The target is a DUF2958 domain-containing protein from Mucilaginibacter.

Target sequence: MENKYPKLFTDEQFSKLIENGSDNSFEKDYPPVVKLFMTNTLCTWLISELDPGYPEIAFGLCDLGMGFPEMGSVSIQKLLDAEDFWRCIKRDNFFEGNYPLSVYAYAARRDEAITENETALKNAAKALKL

Starting nanobody, numbered sequentially along the chain: QVQLQESGGGLVQAGGSLRLSCAKSGRSSSLIGMGWFRQAPGKEREFVAAIAWGRGITNYADSVKGRFTILRDKGMNTAYLQMNSLEPEDTAVYYCAALIAETLYEPGGTFWGQGTQVTVSS

Predicted starting complex, target first:
């Protein structure tokens, strides 16, 4: 499958996101593969899956900076369509997803924002018995 | 719908100060952030400053760092731009902007104010 969004995903990331999205198991809980953000805002997305039948649709942990980070589906094309001359969607090239998405979501709900703080993530993993 | 009411512009001598304000009214929608942009005659609209609504984190254009400060009052849904040490090059129409959430997962579009003239004389 050709990488539909090469500006946001490397070919390796795109393939992994599709692979994760192709898993139909009920209890899948993949680490986020890529972190996206919108410049000049606090909007951040930790993306773990793309829909293999409709790769525009992503699943991940979404945080618009309003105190309500939550897992859900988001259209990559709608994020790009929301760009303006003063803000754009970018990939954080330094992000590494070292925990399942559920761990990031637990920590984010407690912090009211996505966090990469190792102590917060370890505590979340312990609370979830992971 | 969302409306932005701007005020505070005017004429000031170089080295002086002005404070712009922008109040959001209308539907109680989720505000992601507010900011200011400016447009001088014959130039494109450029970013000046922005503030994230929930946590108050600020961002500034390099040309205004150290001279301008963006602030917010969440209770009044109002942003302020304190402009100090003004220079003739700061002369422009200043536009307030607000970014509104479309869903919990996706930002929507930007709403713009009508613009306020700031003129800095030498």
């Amino acid at each position: 499958m050709e990488n539909k969004y090469p500006k946001l995903f490397t070919d390796e990331q795109f393939s992994k996101l599709i692979e994760n999205g192709s898993d139909n198991s009920f209890e899948k809980d993949y680490p986020p593969v890529v972190k996206l953000f919108m410049t000049n805002t606090l909007c951040t997305w930790l993306i773990s899956e793309l829909d293999p039948g409709y790769p525009e649709i992503a699943f991940g942990l979404c945080d618009l900076g309003m105190g309500f980070p939550e897992m859900g589906s988001v259209s990559i094309q709608k994020l790009l369509d929301a760009e303006d001359f003063w803000r754009c969607i970018k990939r954080d090239n330094f992000f590494e997803g070292n925990y399942p998405l559920s761990v990031y979501a637990y920590a984010a709900r407690r912090d009211e924002a996505i966090t990469e703080n190792e102590t917060a993530l370890k505590n979340a993993a312990k609370a979830l018995k992971l | 719908q969302v409306q932005l009411q701007e005020s505070g512009g005017g004429l000031v001598q170089a080295g002086g100060s002005l404070r712009l304000s922008c109040a959001k009214s209308g539907r109680s929608s989720s505000l992601i952030g507010m900011g200011w942009f400016r447009q001088a005659p014959g130039k494109e609209r450029e970013f000046v400053a922005a503030i994230a609504w929930g946590r108050g984190i600020t961002n500034y254009a390099d040309s205004v760092k150290g001279r301008f400060t963006i602030l917010r009052d969440k209770g009044m849904n109002t942003a302020y731009l304190q402009m100090n040490s003004l220079e003739p090059e700061d002369t422009a129409v200043y536009y307030c902007a607000a970014l509104i959430a479309e869903t919990l997962y996706e930002p929507g579009g930007t709403f713009w104010g009508q613009g306020t003239q700031v003129t800095v004389s030498s």

Every structure and outcome here is a computed prediction, and no binding has been measured.

## Trial 1

Engineered into the starting binder, our reference, I57V, L104K and Y105N are predicted to loosen binding sharply. In the reference, Ile57 of CDR2 rests on target Leu42, and Leu104 of CDR3 grazes target Cys62, Leu64 and Phe68. The binder's Tyr105 lies against target Cys62, Glu70 and Gly72 and makes a backbone hydrogen bond to target Trp45. The variant cannot be placed reliably, but all three mutations reduce hydrophobic surface, a plausible cost.

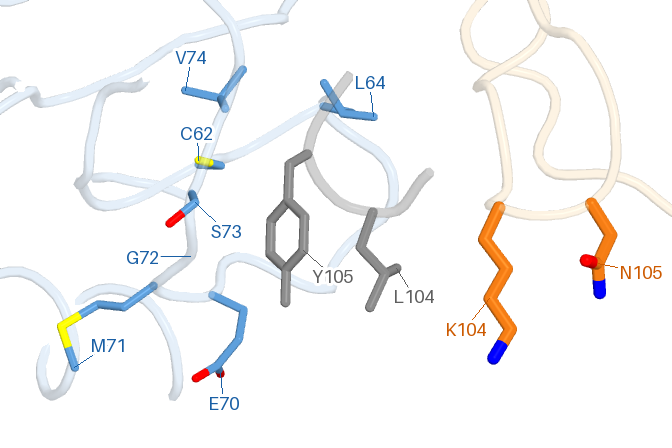
Y105N and L104K, laid onto the reference pose near target Cys62, Leu64 and Glu70, with old side chains gray, new ones orange and target residues blue. Each close-up shows one of several predicted models, with close polar atoms joined by dashes; a bond that most other predictions lack is treated as absent in the text.

## Trial 2

What A50V, G54F and P107Y produce is much weaker predicted binding. In CDR2, Ala50 and Gly54 only brush target Asn40 and Gly65, respectively, while Pro107 of CDR3 nestles against target Met38 and Trp45. Each replacement is bulkier, so crowding is possible, though no dependable pose shows it.

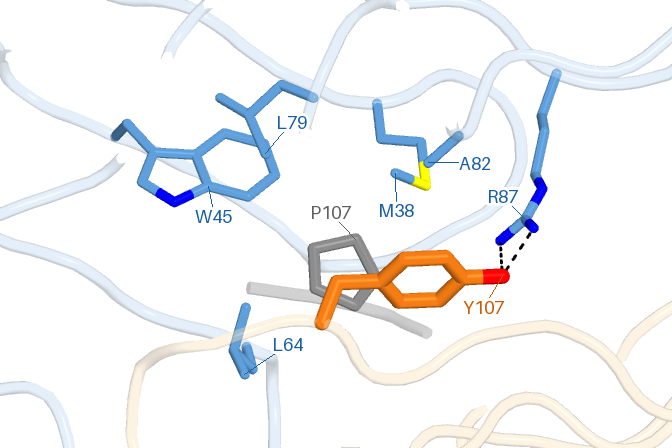
P107Y with target Met38, Trp45 and Leu79.

## Trial 3

In silico, the affinity of the R55M, T103E, Y105I variant falls far below the reference. The binder's Arg55 leans on target Leu42, and its Thr103 skims target Leu64. The mutations remove a positive charge, put an acid near that leucine and take away the ring at 105. With the pose uncertain, we cannot apportion blame.

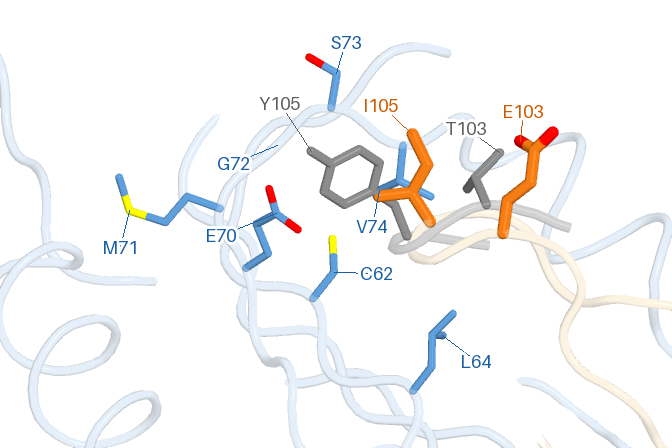
Y105I and T103E with target Cys62, Leu64 and Glu70.

## Trial 4

Built into the reference, A52I, Y105F and P107A greatly loosen modelled binding, leaving no trustworthy pose. Ala52 of CDR2 already touches target Leu42, so isoleucine may lack room. In CDR3, position 105 loses only a hydroxyl, but 107 loses the proline ring that meets target Met38 and Trp45 and probably stiffens the loop.

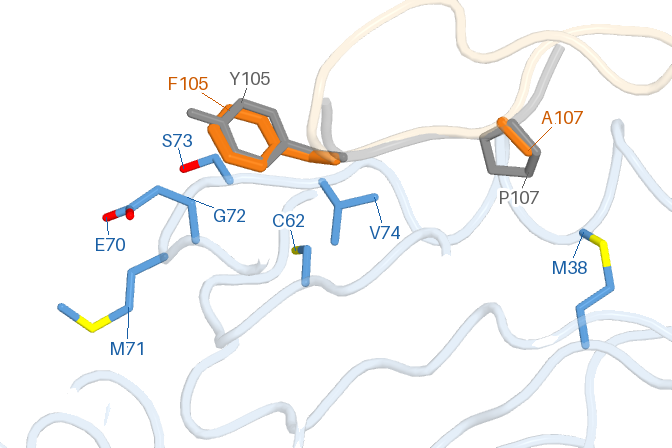
Y105F and P107A with target Met38, Cys62 and Glu70.

## Trial 5

S30D, I32V and G108D leave predicted binding essentially unaltered. In CDR1, Asp30 grazes target Met66 just as serine does. The binder's Ile32 reaches target Cys43, Leu64 and Met66, whereas the shorter valine keeps only Met66. Its Asp108 gives up glycine's faint contact with target Ala82 and Arg87. These losses appear tolerable, but we keep the reference.

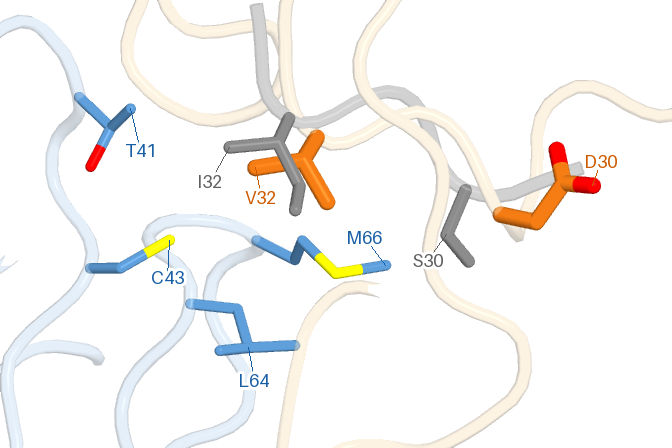
I32V and S30D with target Cys43, Leu64 and Met66.

## Trial 6

The computed affinity of the A52V, N59S, G108P variant declines steeply. On the binder, valine adds bulk beside target Leu42, serine may be too short for Asn59's hydrogen bond to target Asn40, and proline restricts the CDR3 backbone. These remain guesses, because the variant has no convincing placement.

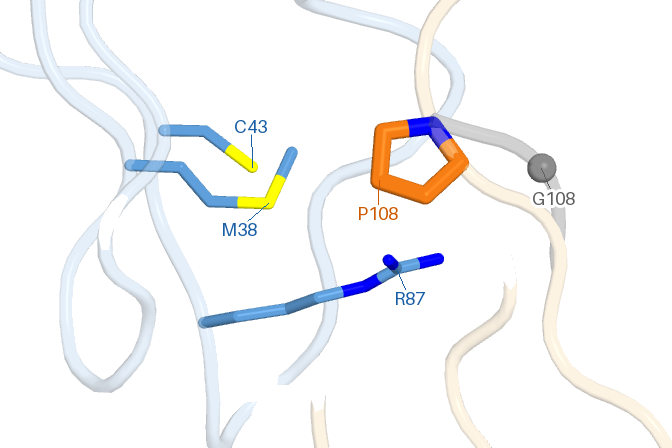
G108P with target Met38, Cys43 and Arg87.

## Trial 7

Introduced together, L99S, L104R and Y105I are predicted to preserve binding. The binder's Ser99 hydrogen-bonds to target Arg87, where leucine simply packs. Its Arg104 turns a glancing contact into packing against target Phe68 and a salt bridge with target Glu70. Its Ile105 retains tyrosine's packing partners and adds target Val74, but loses the backbone bond to target Trp45.

Elsewhere, binder Gly54 gains a backbone bond with target Gly65, binder Pro107 reaches target Leu79, and binder Glu106 leaves target Lys78. Gains seem to balance losses, and the reference stays. So the ring at 105 is dispensable, at least in this company.

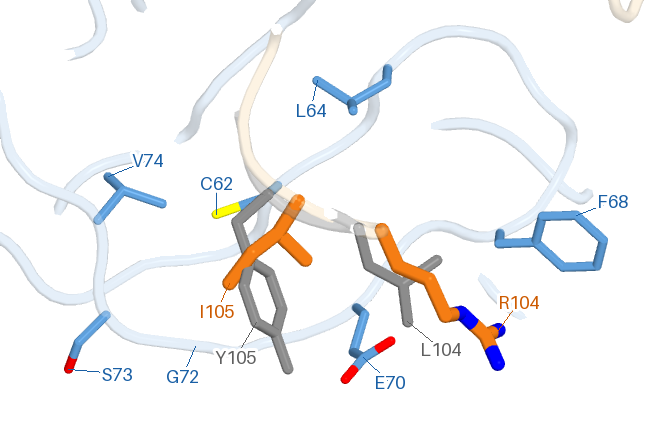
Y105I and L104R with target Phe68, Glu70 and Val74.

## Trial 8

What L99D, G108I and T110N produce is weaker predicted binding. All three CDR3 positions border target Arg87: Leu99 presses against it, Gly108 brushes it and Thr110 hydrogen-bonds to it. Aspartate might seem a natural partner for arginine, but opposite charges need the right geometry, and no reliable pose emerges.

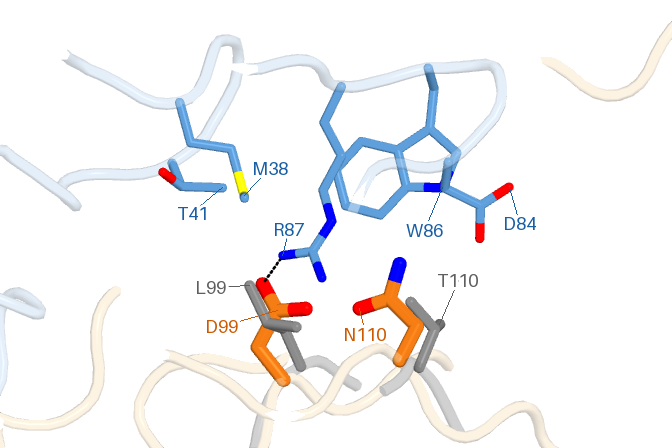
T110N and L99D with target Trp86 and Arg87.

## Trial 9

In silico, the S30D, G54N, E106V variant's affinity improves over the reference. The binder's Asp30 again just grazes target Met66, while its Asn54 settles against that methionine, where glycine only skims target Gly65.

Glu106 in the reference lies along target Val74 and Lys78 and hydrogen-bonds to the backbone of target Ser75. Valine trades all that for target Leu79, and binder Tyr105 picks up target Val74. Better coverage of nonpolar surface may explain the gain, although no mutation is isolated. We carry all three into the new reference.

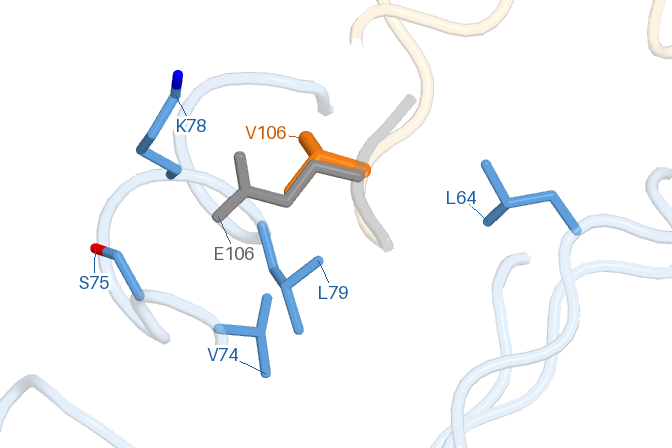
E106V with target Val74, Lys78 and Leu79.

## Trial 10

Engineered into this reference, I32M, A101M and V106M tighten predicted binding. The binder's Met32 keeps target Leu64 and Met66 but releases Cys43. Its Met101 covers that same pair, where alanine reaches only Met66. Its Met106 spans target Val74, Lys78 and Leu79, where valine meets only Leu79.

There are costs: binder Ala52 eases off target Leu42, binder Tyr105 leaves target Val74, and binder Glu102 loses a salt bridge to target Lys78. Long, flexible, nonpolar side chains apparently fit well enough to compensate. All three methionines join the reference.

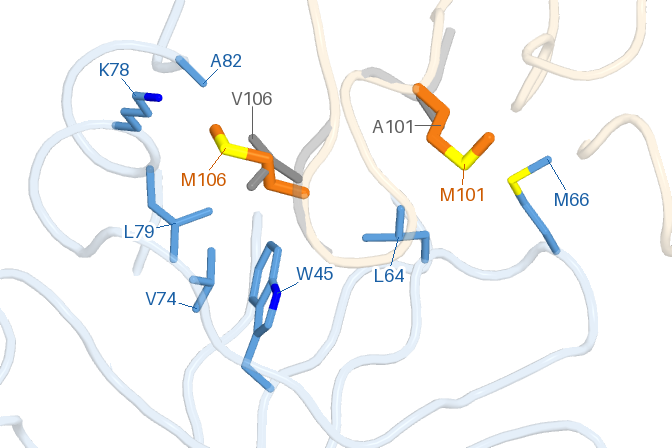
V106M and A101M with target Leu64, Met66, Val74 and Leu79.

## Trial 11

M32Y, M101V and T110E yield far weaker modelled binding and no credible pose. Both binder methionines cover target Leu64 and Met66, and a rigid ring and a short, branched side chain may follow that surface poorly. The binder's Thr110 now rests on target Trp86, an unpromising neighbor for a negative charge.

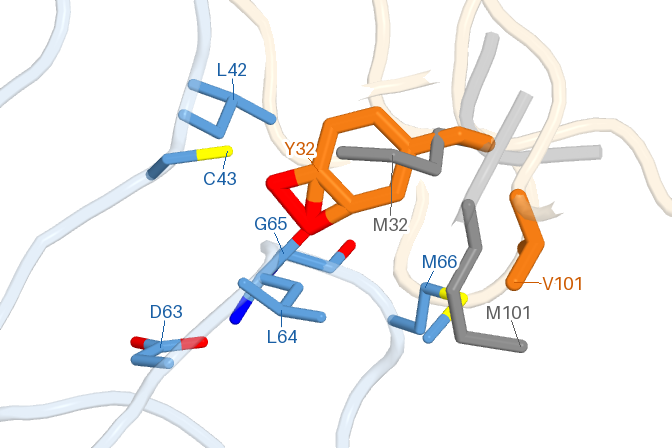
M32Y and M101V with target Leu64, Gly65 and Met66.

## Trial 12

Computed affinity for the R55K, T103S, T110S variant drops well below the reference. The binder's Arg55, now against target Gly67, becomes a lysine that contacts target Glu112 instead. Its Ser103 skims target Leu64 as threonine does, its Ser110 has only a faint hold on target Trp86, and its Ala52 regains target Leu42. Reduced packing at 110 may contribute, but these modest shifts hardly explain so large a loss.

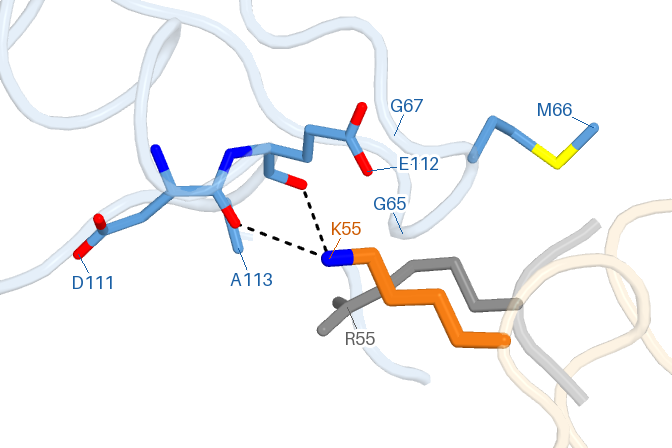
R55K with target Gly67 and Glu112.

## Trial 13

Added to the reference, S29N, L104F and G108D are predicted to loosen binding severely. The binder's Ser29 is peripheral, grazing target Met66. Its Leu104 now sits against target Phe68, and its Gly108 makes a backbone hydrogen bond to target Arg87. Asp108 was tolerated in trial 5, so the new context or a companion mutation may be responsible. The pose is too doubtful to say which.

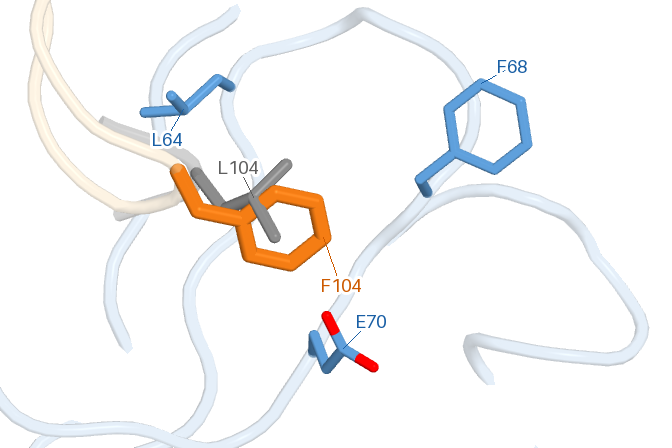
L104F with target Leu64, Phe68 and Glu70.

## Trial 14

What A52G, I57L and Y105F produce is much weaker predicted binding. The binder's Gly52 loses alanine's light touch on target Leu42 and Gly65, while its Leu57 still meets Leu42. Its Phe105 keeps tyrosine's contacts, including the backbone bond, and adds target Met71. The contacts leave this large decline unexplained.

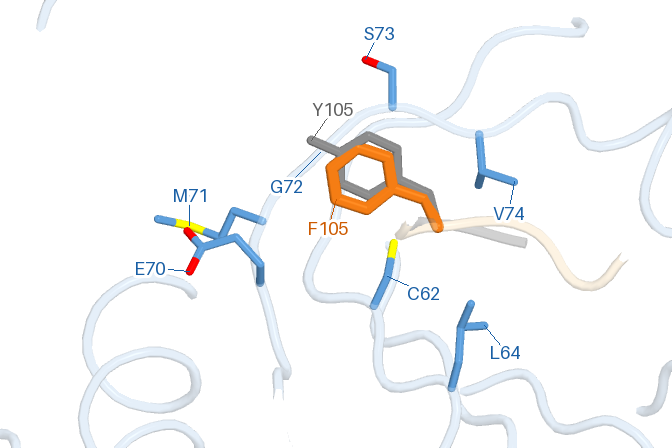
Y105F with target Cys62, Glu70, Met71 and Gly72.

## Trial 15

In silico, the N54I, M101A, Y105F variant's affinity falls steeply. The binder's Ile54 still touches target Met66, but cannot make the hydrogen bond that Asn54 now forms with that residue's backbone. Its Ala101 loses hold of target Leu64 and Met66. Its Phe105 abandons tyrosine's site and backbone bond to lie against target Met38, Trp45, Leu64 and Leu79.

Binder Met32 also leaves target Leu64, and binder Pro107 leaves target Cys43. This suggests a rearranged interface rather than one local defect.

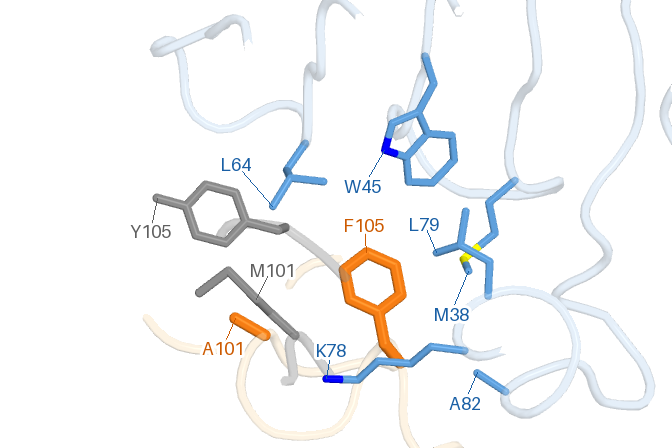
Y105F and M101A, with the old binder laid onto the new pose near target Met38, Trp45, Leu64 and Leu79.

## Trial 16

Engineered into the reference, R55E, Y105R and T110I greatly loosen predicted binding. They reverse the binder's charge beside target Gly67, replace its ring over target Cys62, Glu70 and Gly72 with a positive charge, and remove its hydroxyl near target Trp86. Without a dependable pose, the cause stays open.

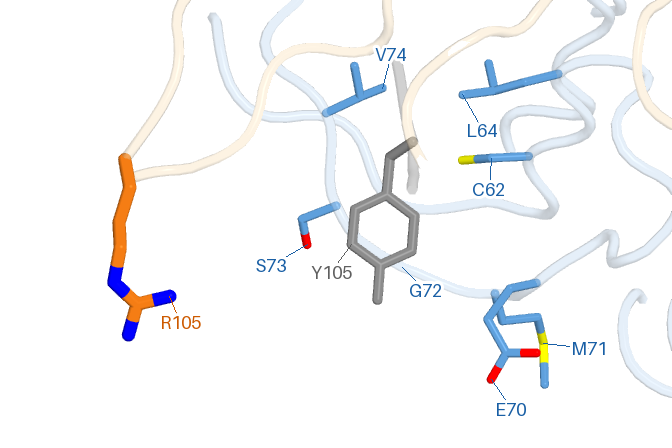
Y105R laid onto the reference pose near target Cys62, Glu70 and Gly72.

## What the target wants

The best design comes from trial 10 and carries S30D, I32M, G54N, A101M and E106M. It is predicted to bind far better than the start, with moderate confidence in its interface.

Final sequence: QVQLQESGGGLVQAGGSLRLSCAKSGRSSDLMGMGWFRQAPGKEREFVAAIAWNRGITNYADSVKGRFTILRDKGMNTAYLQMNSLEPEDTAVYYCAALIMETLYMPGGTFWGQGTQVTVSS

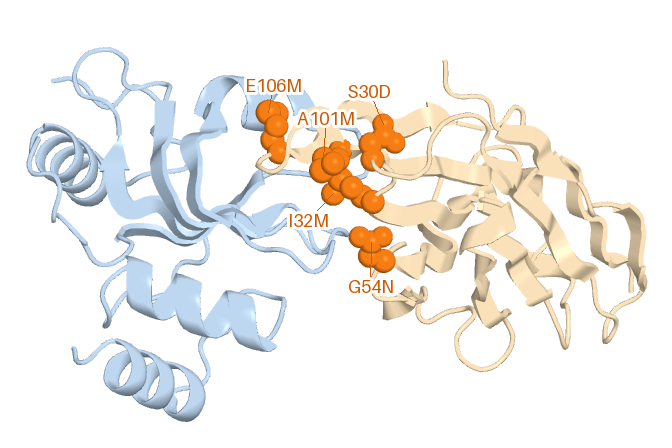
The final complex, with the target pale blue, the binder pale orange and side chains that differ from the start as orange spheres.

The predictions favor broad nonpolar coverage secured by a few hydrogen bonds. Flexible hydrophobic side chains at binder positions 32 and 101 cover target Leu64 and Met66, and another at 106 spans target Val74, Lys78 and Leu79. Asparagine at binder position 54 both touches target Met66 and bonds to its backbone.

Around these, the predictions favor keeping the binder's Tyr105 over target Cys62, Glu70 and Gly72, its Pro107 against target Met38 and Trp45, and the backbone bonds from its Tyr105 and Gly108 to target Trp45 and Arg87. The binder's Ile57 covers target Leu42, and its Leu104 meets target Phe68. Target Phe85 and Trp86 are held between them by the binder's framework Phe37, Arg45 and Trp112 and its CDR3 Leu99 and Thr110.

The predictions disfavor combinations that shorten the binder's Met101 or replace its Ala52, Arg55, Pro107 or Thr110. Even the conservative Y105F appears only in much poorer variants. Because mutations always come in groups, these are cautions rather than verdicts on single residues.